Biochemist: The target is an Fe-S metabolism associated domain-containing protein from Chitinophaga: MSINEVQDKLIEDVMHLEDEESRQQYIDNIAKSLPLMEDKYKHEHYQVQGWISDIWVRAVYIKEKVWFTAASSDKATNGLLAMFSRVLSGNHPKDIADADIYFMNEISGLFQPFLTLQWPLILRKMKSQAVAYQIQLLQAL

The starting binder is a nanobody, numbered sequentially rather than by an antibody scheme: QVQLVESGGGLVQAGGSLRLSCAASGFTVSFSDMAWYRQAPGKEREWVAAIDALDDEPKYADSVKGRFTISRDNAKNTVYLQMNSLKPEDTAVYYCYVERLGEYWGQGTQVTVSA

In silico complex, binder last:
Amino acid sequence: MSINEVQDKLIEDVMHLEDEESRQQYIDNIAKSLPLMEDKYKHEHYQVQGWISDIWVRAVYIKEKVWFTAASSDKATNGLLAMFSRVLSGNHPKDIADADIYFMNEISGLFQPFLTLQWPLILRKMKSQAVAYQIQLLQAL
Amino acid sequence: QVQLVESGGGLVQAGGSLRLSCAASGFTVSFSDMAWYRQAPGKEREWVAAIDALDDEPKYADSVKGRFTISRDNAKNTVYLQMNSLKPEDTAVYYCYVERLGEYWGQGTQVTVSA
């Protein structure tokens, strides 16, 4: 599925849930799919700067695609990280770098206000790592 | 084709200094995020220092801040770890690391700090 198709799917899934408890359970279930980050990578290099708590995002490049692992100290943030990982992981570096991320505009009301102000920091970190891979690919030509 | 070769490890007394080198081939260190990790016997590998391609601001683990300095020499395509005021707790195998279209580790260099 494309980045946009995954975003549209997330919006549709959340908007078709009947109540806030079902929506929270959906987010909690997505959070369980977040790949565990090994402790050795939980350091300043992978940290999302400016976030109110400790969160880490690490990209790897496997078979021409970028995959994200992430970690945080709290459950709500894990859910947010897992959604961004689901949307962006498994795509070419250029597609991630160029992506228009709109799903948060439709579902941000499910999160506390400080998360709705800070989520662009996660996106910036993920995109910057994808841009770095795109530069490396151009240098390898 | 990417290769990392560490050197400069050895035995040193506490309070002493060592400089580790990581010679890189198959890519240019100036455009890569480079790091040092270390692994003490019976422990998990842990991060020590990093220097980013886009932000040339070195970053350090709390346990080494003020004592270790990471740097690069683009002309030699080499990354260094200057280790000062060494402690027995710094005893480990030190690994050079790069993420560049894949993950690459050097074979490591032993640092032993005697009391």

How does it sit?

Structural biologist: Every structure and binding effect I describe is computed, not measured. The binder's CDR3 lies against target R58, Y61, Y133, Q136 and L137. CDR1 and CDR2 reach target E44 and H45, while the framework meets target K40, Y41 and H43. Each design makes replacements in the binder and is compared with the template, the best design so far.

Biochemist: What does K59L+L101F+G102P do?

Structural biologist: K59 in CDR2 rests against target E44. In CDR3, L101 nestles against target Y61, Q136 and L137, its backbone hydrogen-bonding to Q136, and G102 grazes Y61. The design ranks far lower, with no reliable placement on the target. A lost charge, a bulkier ring or a stiffened loop could each be responsible.

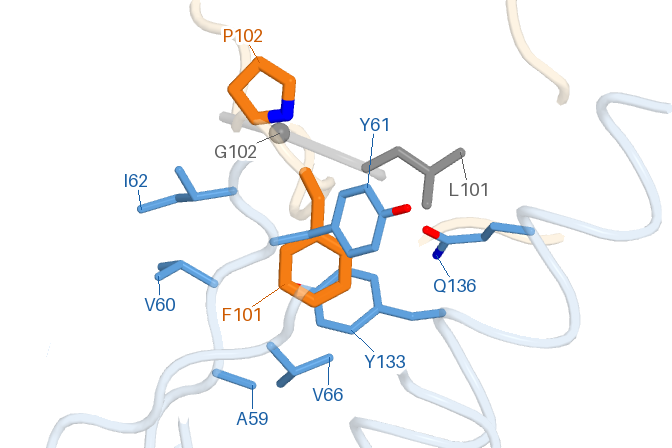
L101F and G102P overlaid on the template's pose near target Y61, Y133 and Q136, with old side chains gray, new ones orange and target residues blue. Dashes in these pictures mark polar contacts in a single prediction; only those that persist from model to model count as bonds in the text.

Biochemist: And L101W on its own?

Structural biologist: Tryptophan replaces the leucine lying among target Y61, Q136 and L137. The modelled interface deteriorates sharply, leaving the binder's position uncertain. The indole may be too large for that space.

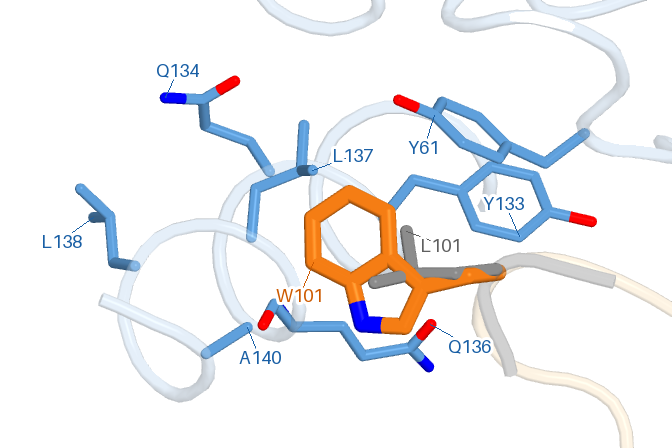
L101W overlaid on the template's pose beside target Y61, Q136 and L137.

Biochemist: How does L101M fare?

Structural biologist: Methionine offers those same three target residues a flexible, unbranched chain of about leucine's size. It ranks far lower, without a dependable pose. Excess bulk cannot explain this, so leucine's branched shape probably matters.

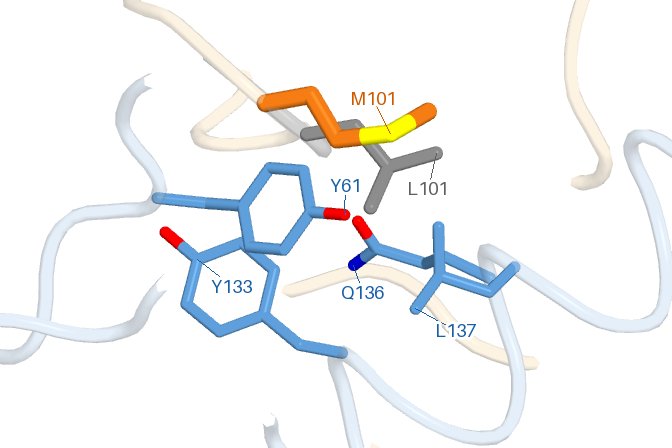
L101M with target Y61, Y133, Q136 and L137.

Biochemist: What about D52Y in CDR2?

Structural biologist: D52 hydrogen-bonds to target H45. With tyrosine there, the design ranks lower. Y52 still forms a hydrogen bond to H45 and also leans against it, so the contacts do not explain the decline.

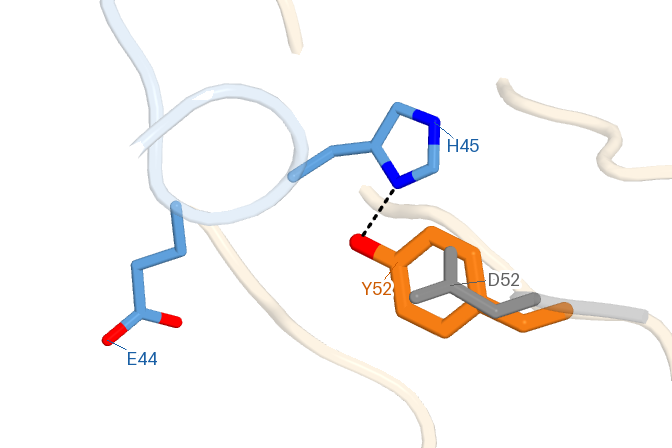
D52Y beside target E44 and H45.

Biochemist: What happens with G102D?

Structural biologist: This adds an acidic side chain where glycine only brushes target Y61. The modelled interface deteriorates greatly, and no trustworthy pose emerges. Either the charge or simply having a side chain could be the trouble.

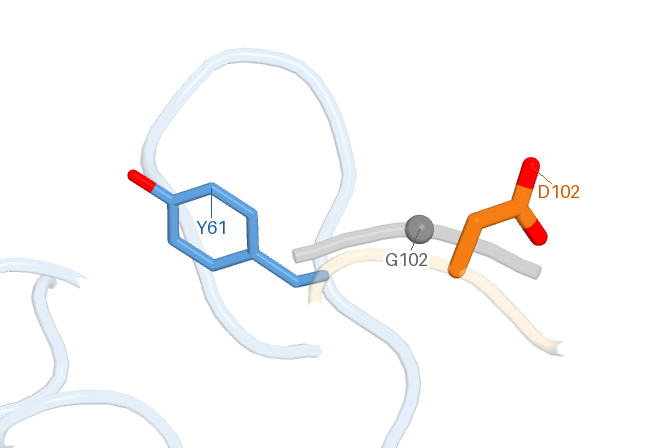
G102D beside target Y61.

Biochemist: And R100I?

Structural biologist: R100 in CDR3 lies against target Q136. Isoleucine ranks far lower and leaves the docking unresolved. A short side chain that branches near the backbone may cover Q136 poorly or distort the loop.

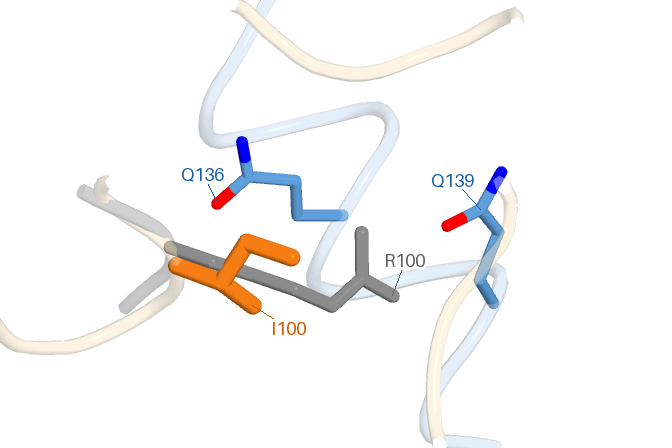
R100I near target Q136 and Q139.

Biochemist: What comes of G102Y?

Structural biologist: An aromatic ring takes the place of the glycine skimming target Y61. This ranks far lower, with no credible pose. Since tyrosine is neutral, negative charge is unlikely to be the whole problem here.

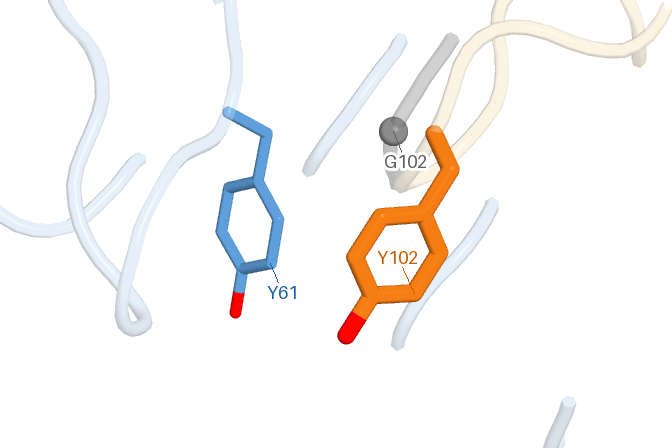
G102Y beside target Y61.

Biochemist: And G102N?

Structural biologist: Asparagine is a smaller neutral replacement for that glycine near target Y61. The modelled interface deteriorates severely, and the binder cannot be placed reliably. With three different side chains behaving alike, I infer that the loop needs glycine's backbone freedom or its tiny size.

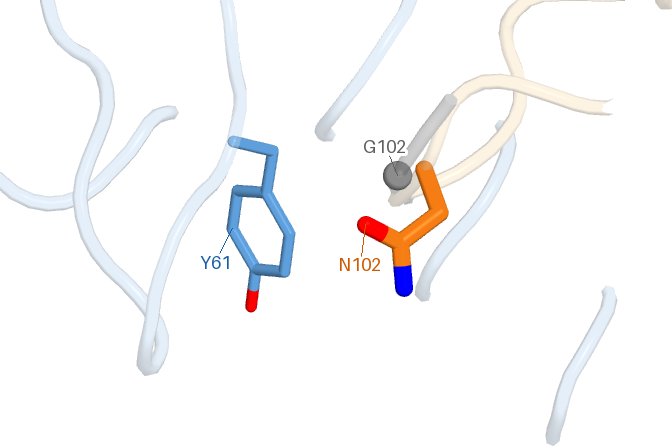
G102N beside target Y61.

Biochemist: What does L101A do?

Structural biologist: It trims the leucine touching target Y61, Q136 and L137 to a methyl group. The design ranks far lower, its pose uncertain. Smaller, larger and similarly sized replacements all fare badly, suggesting a close fit to leucine.

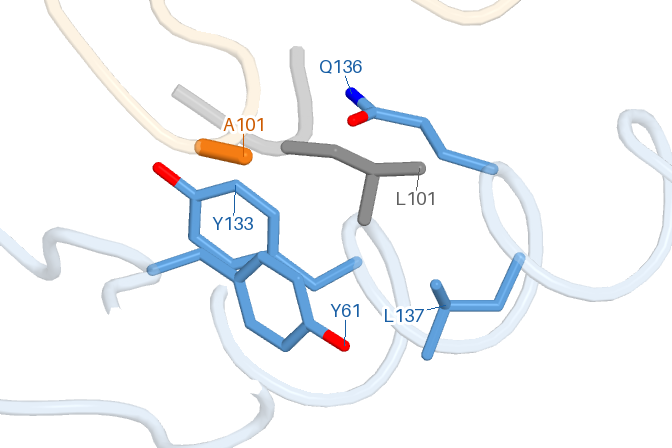
L101A with target Y61, Y133, Q136 and L137.

Biochemist: How about D52T?

Structural biologist: Threonine replaces the aspartate hydrogen-bonded to target H45. The ranking is essentially unchanged, so the template stays. T52 touches H45 without that bond, which therefore seems dispensable. Elsewhere, binder E99 gains hydrogen bonds to target Y46 and, through its backbone, Q136. It stops packing against target Y133, and binder W105 loses contact with target K40.

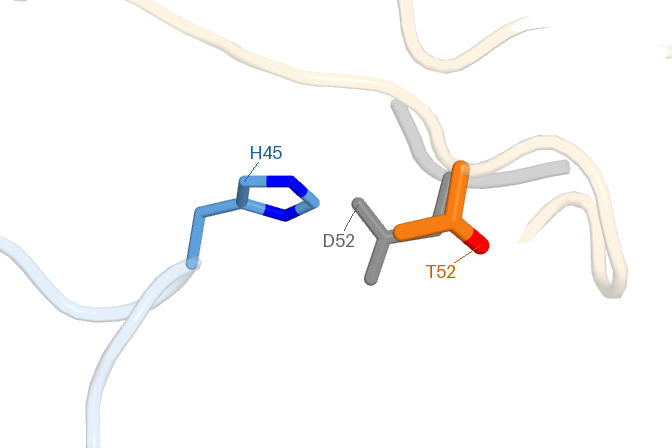
D52T beside target H45.

Biochemist: What about R100Y?

Structural biologist: Tyrosine replaces the arginine resting on target Q136. The design ranks far higher and becomes the template. Y100 keeps that contact. Binder E99 leaves target Y133, hydrogen-bonds to and packs against target Y46, and gains a backbone hydrogen bond to Q136. Similar shifts bring no gain with D52T, so they are an incomplete explanation. Perhaps a flat ring covers the glutamine better than flexible arginine or stubby isoleucine.

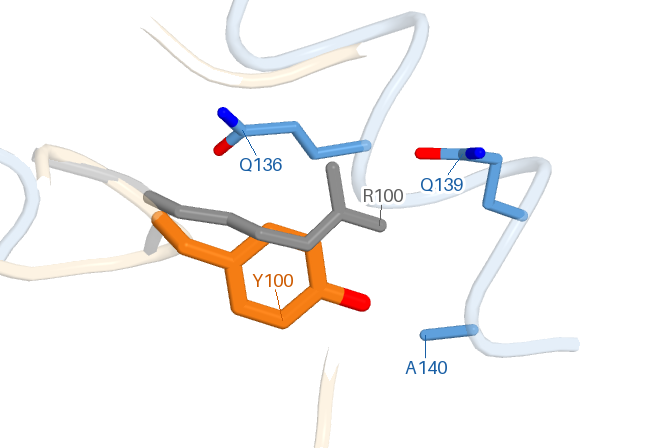
R100Y near target Q136, Q139 and A140.

Biochemist: On that template, what does S32T+D33S+D56G do?

Structural biologist: In CDR1, S32 grazes target Q136, while D33 presses against target H45 and hydrogen-bonds to it. D56 in CDR2 has no consistent partner. The modelled interface improves, and all three replacements carry forward. T32 now rests on Q136, S33 only skims H45, and G56 still has no partner. Binder W47, L54 and K59 gain contacts with target E44, S128 and H45, respectively. The loops may settle closer, but no single replacement can take the credit.

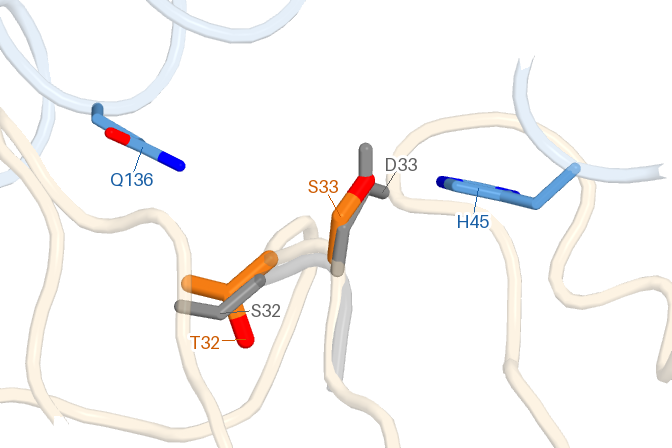
S32T and D33S near target Q136 and H45.

Biochemist: And M34A?

Structural biologist: M34 in CDR1 makes no lasting contact with the target. This design ranks higher and becomes the template. A34 makes none either, but binder F31 gains contact with target Q139, while binder K59 loses target H45. Position 34 usually points into a nanobody's core, so shrinking it may let CDR1 shift.

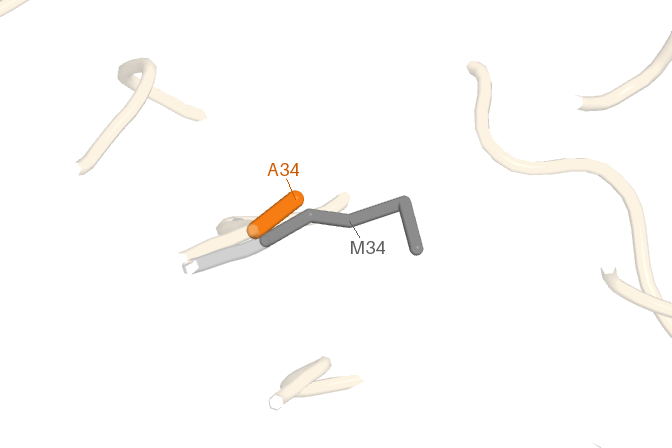
M34A, with no target residue close enough to be drawn.

Biochemist: What happens with Y97D+E99D+Y100F?

Structural biologist: Y97 hydrogen-bonds to target R58. E99 forms a salt bridge with R58, packs against and hydrogen-bonds to target Y46, and bonds through its backbone to target Q136, on which Y100 rests. The modelled interface deteriorates drastically, with no reliable pose. The shorter aspartates may fail to reach their partners, though the loss of Y100's hydroxyl cannot be judged separately.

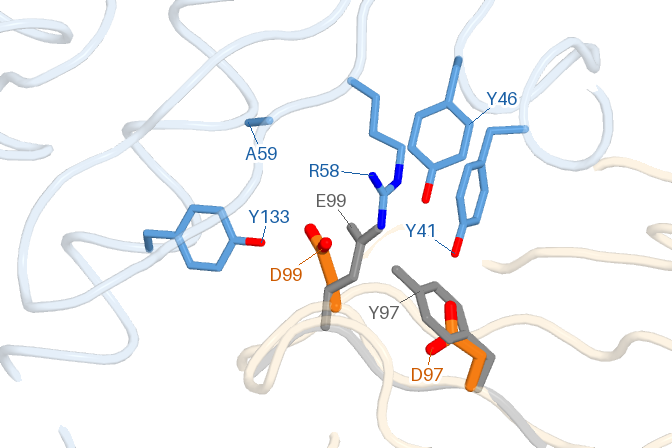
Y97D and E99D overlaid on the template's pose near target Y46, R58 and Y133.

Biochemist: And I51V+Y100E+G102D?

Structural biologist: I51 in CDR2 brushes target H45, Y100 lies on target Q136, and G102 grazes target Y61 and Y133. The design ranks far lower and has no dependable placement. G102D alone does the same to the starting design, so it may suffice here, leaving the other two replacements unresolved.

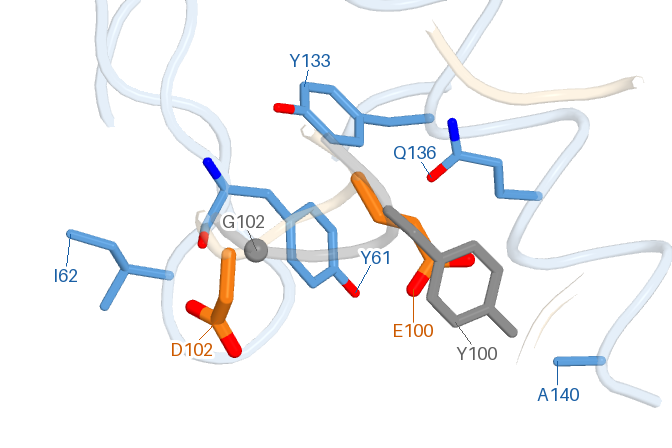
Y100E and G102D overlaid on the template's pose near target Y61, Y133 and Q136.

Biochemist: Which design is best overall?

Structural biologist: The one carrying S32T+D33S+M34A+D56G+R100Y, which ranks far higher than the start and has a confidently predicted interface: QVQLVESGGGLVQAGGSLRLSCAASGFTVSFTSAAWYRQAPGKEREWVAAIDALDGEPKYADSVKGRFTISRDNAKNTVYLQMNSLKPEDTAVYYCYVEYLGEYWGQGTQVTVSA

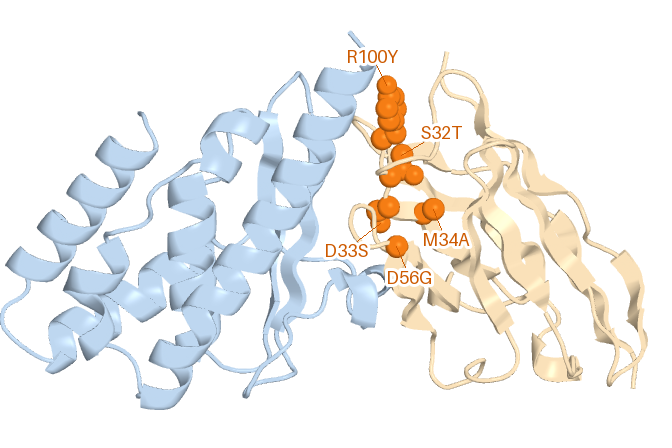
The final complex, with the target pale blue, the binder pale orange and side chains that differ from the start as orange spheres.

Biochemist: So what does this target want from a binder?

Structural biologist: The predictions favor a closely fitted CDR3: tyrosine at 100 against target Q136, leucine at 101 among target Y61, Q136 and L137, and glycine at 102. Binder Y97, E99 and E103 give target R58 a hydrogen bond and two salt bridges, with E99 also reaching target Y46.

Around that center, binder F31 and L54 lay hydrophobic side chains along the target helix from S128 to Q139. The framework aromatics Y37, W47 and W105 cover target K40, Y41, H43 and E44, and binder K65 pairs with E44, although these contacts are not tested individually. Small residues suit the region near target H45, where binder S33 hydrogen-bonds in the final model, and alanine is favored at binder position 34.

The predictions argue against replacing L101 or G102, placing isoleucine at 100 or tyrosine at 52, and combining aspartates at 97 and 99 with phenylalanine at 100.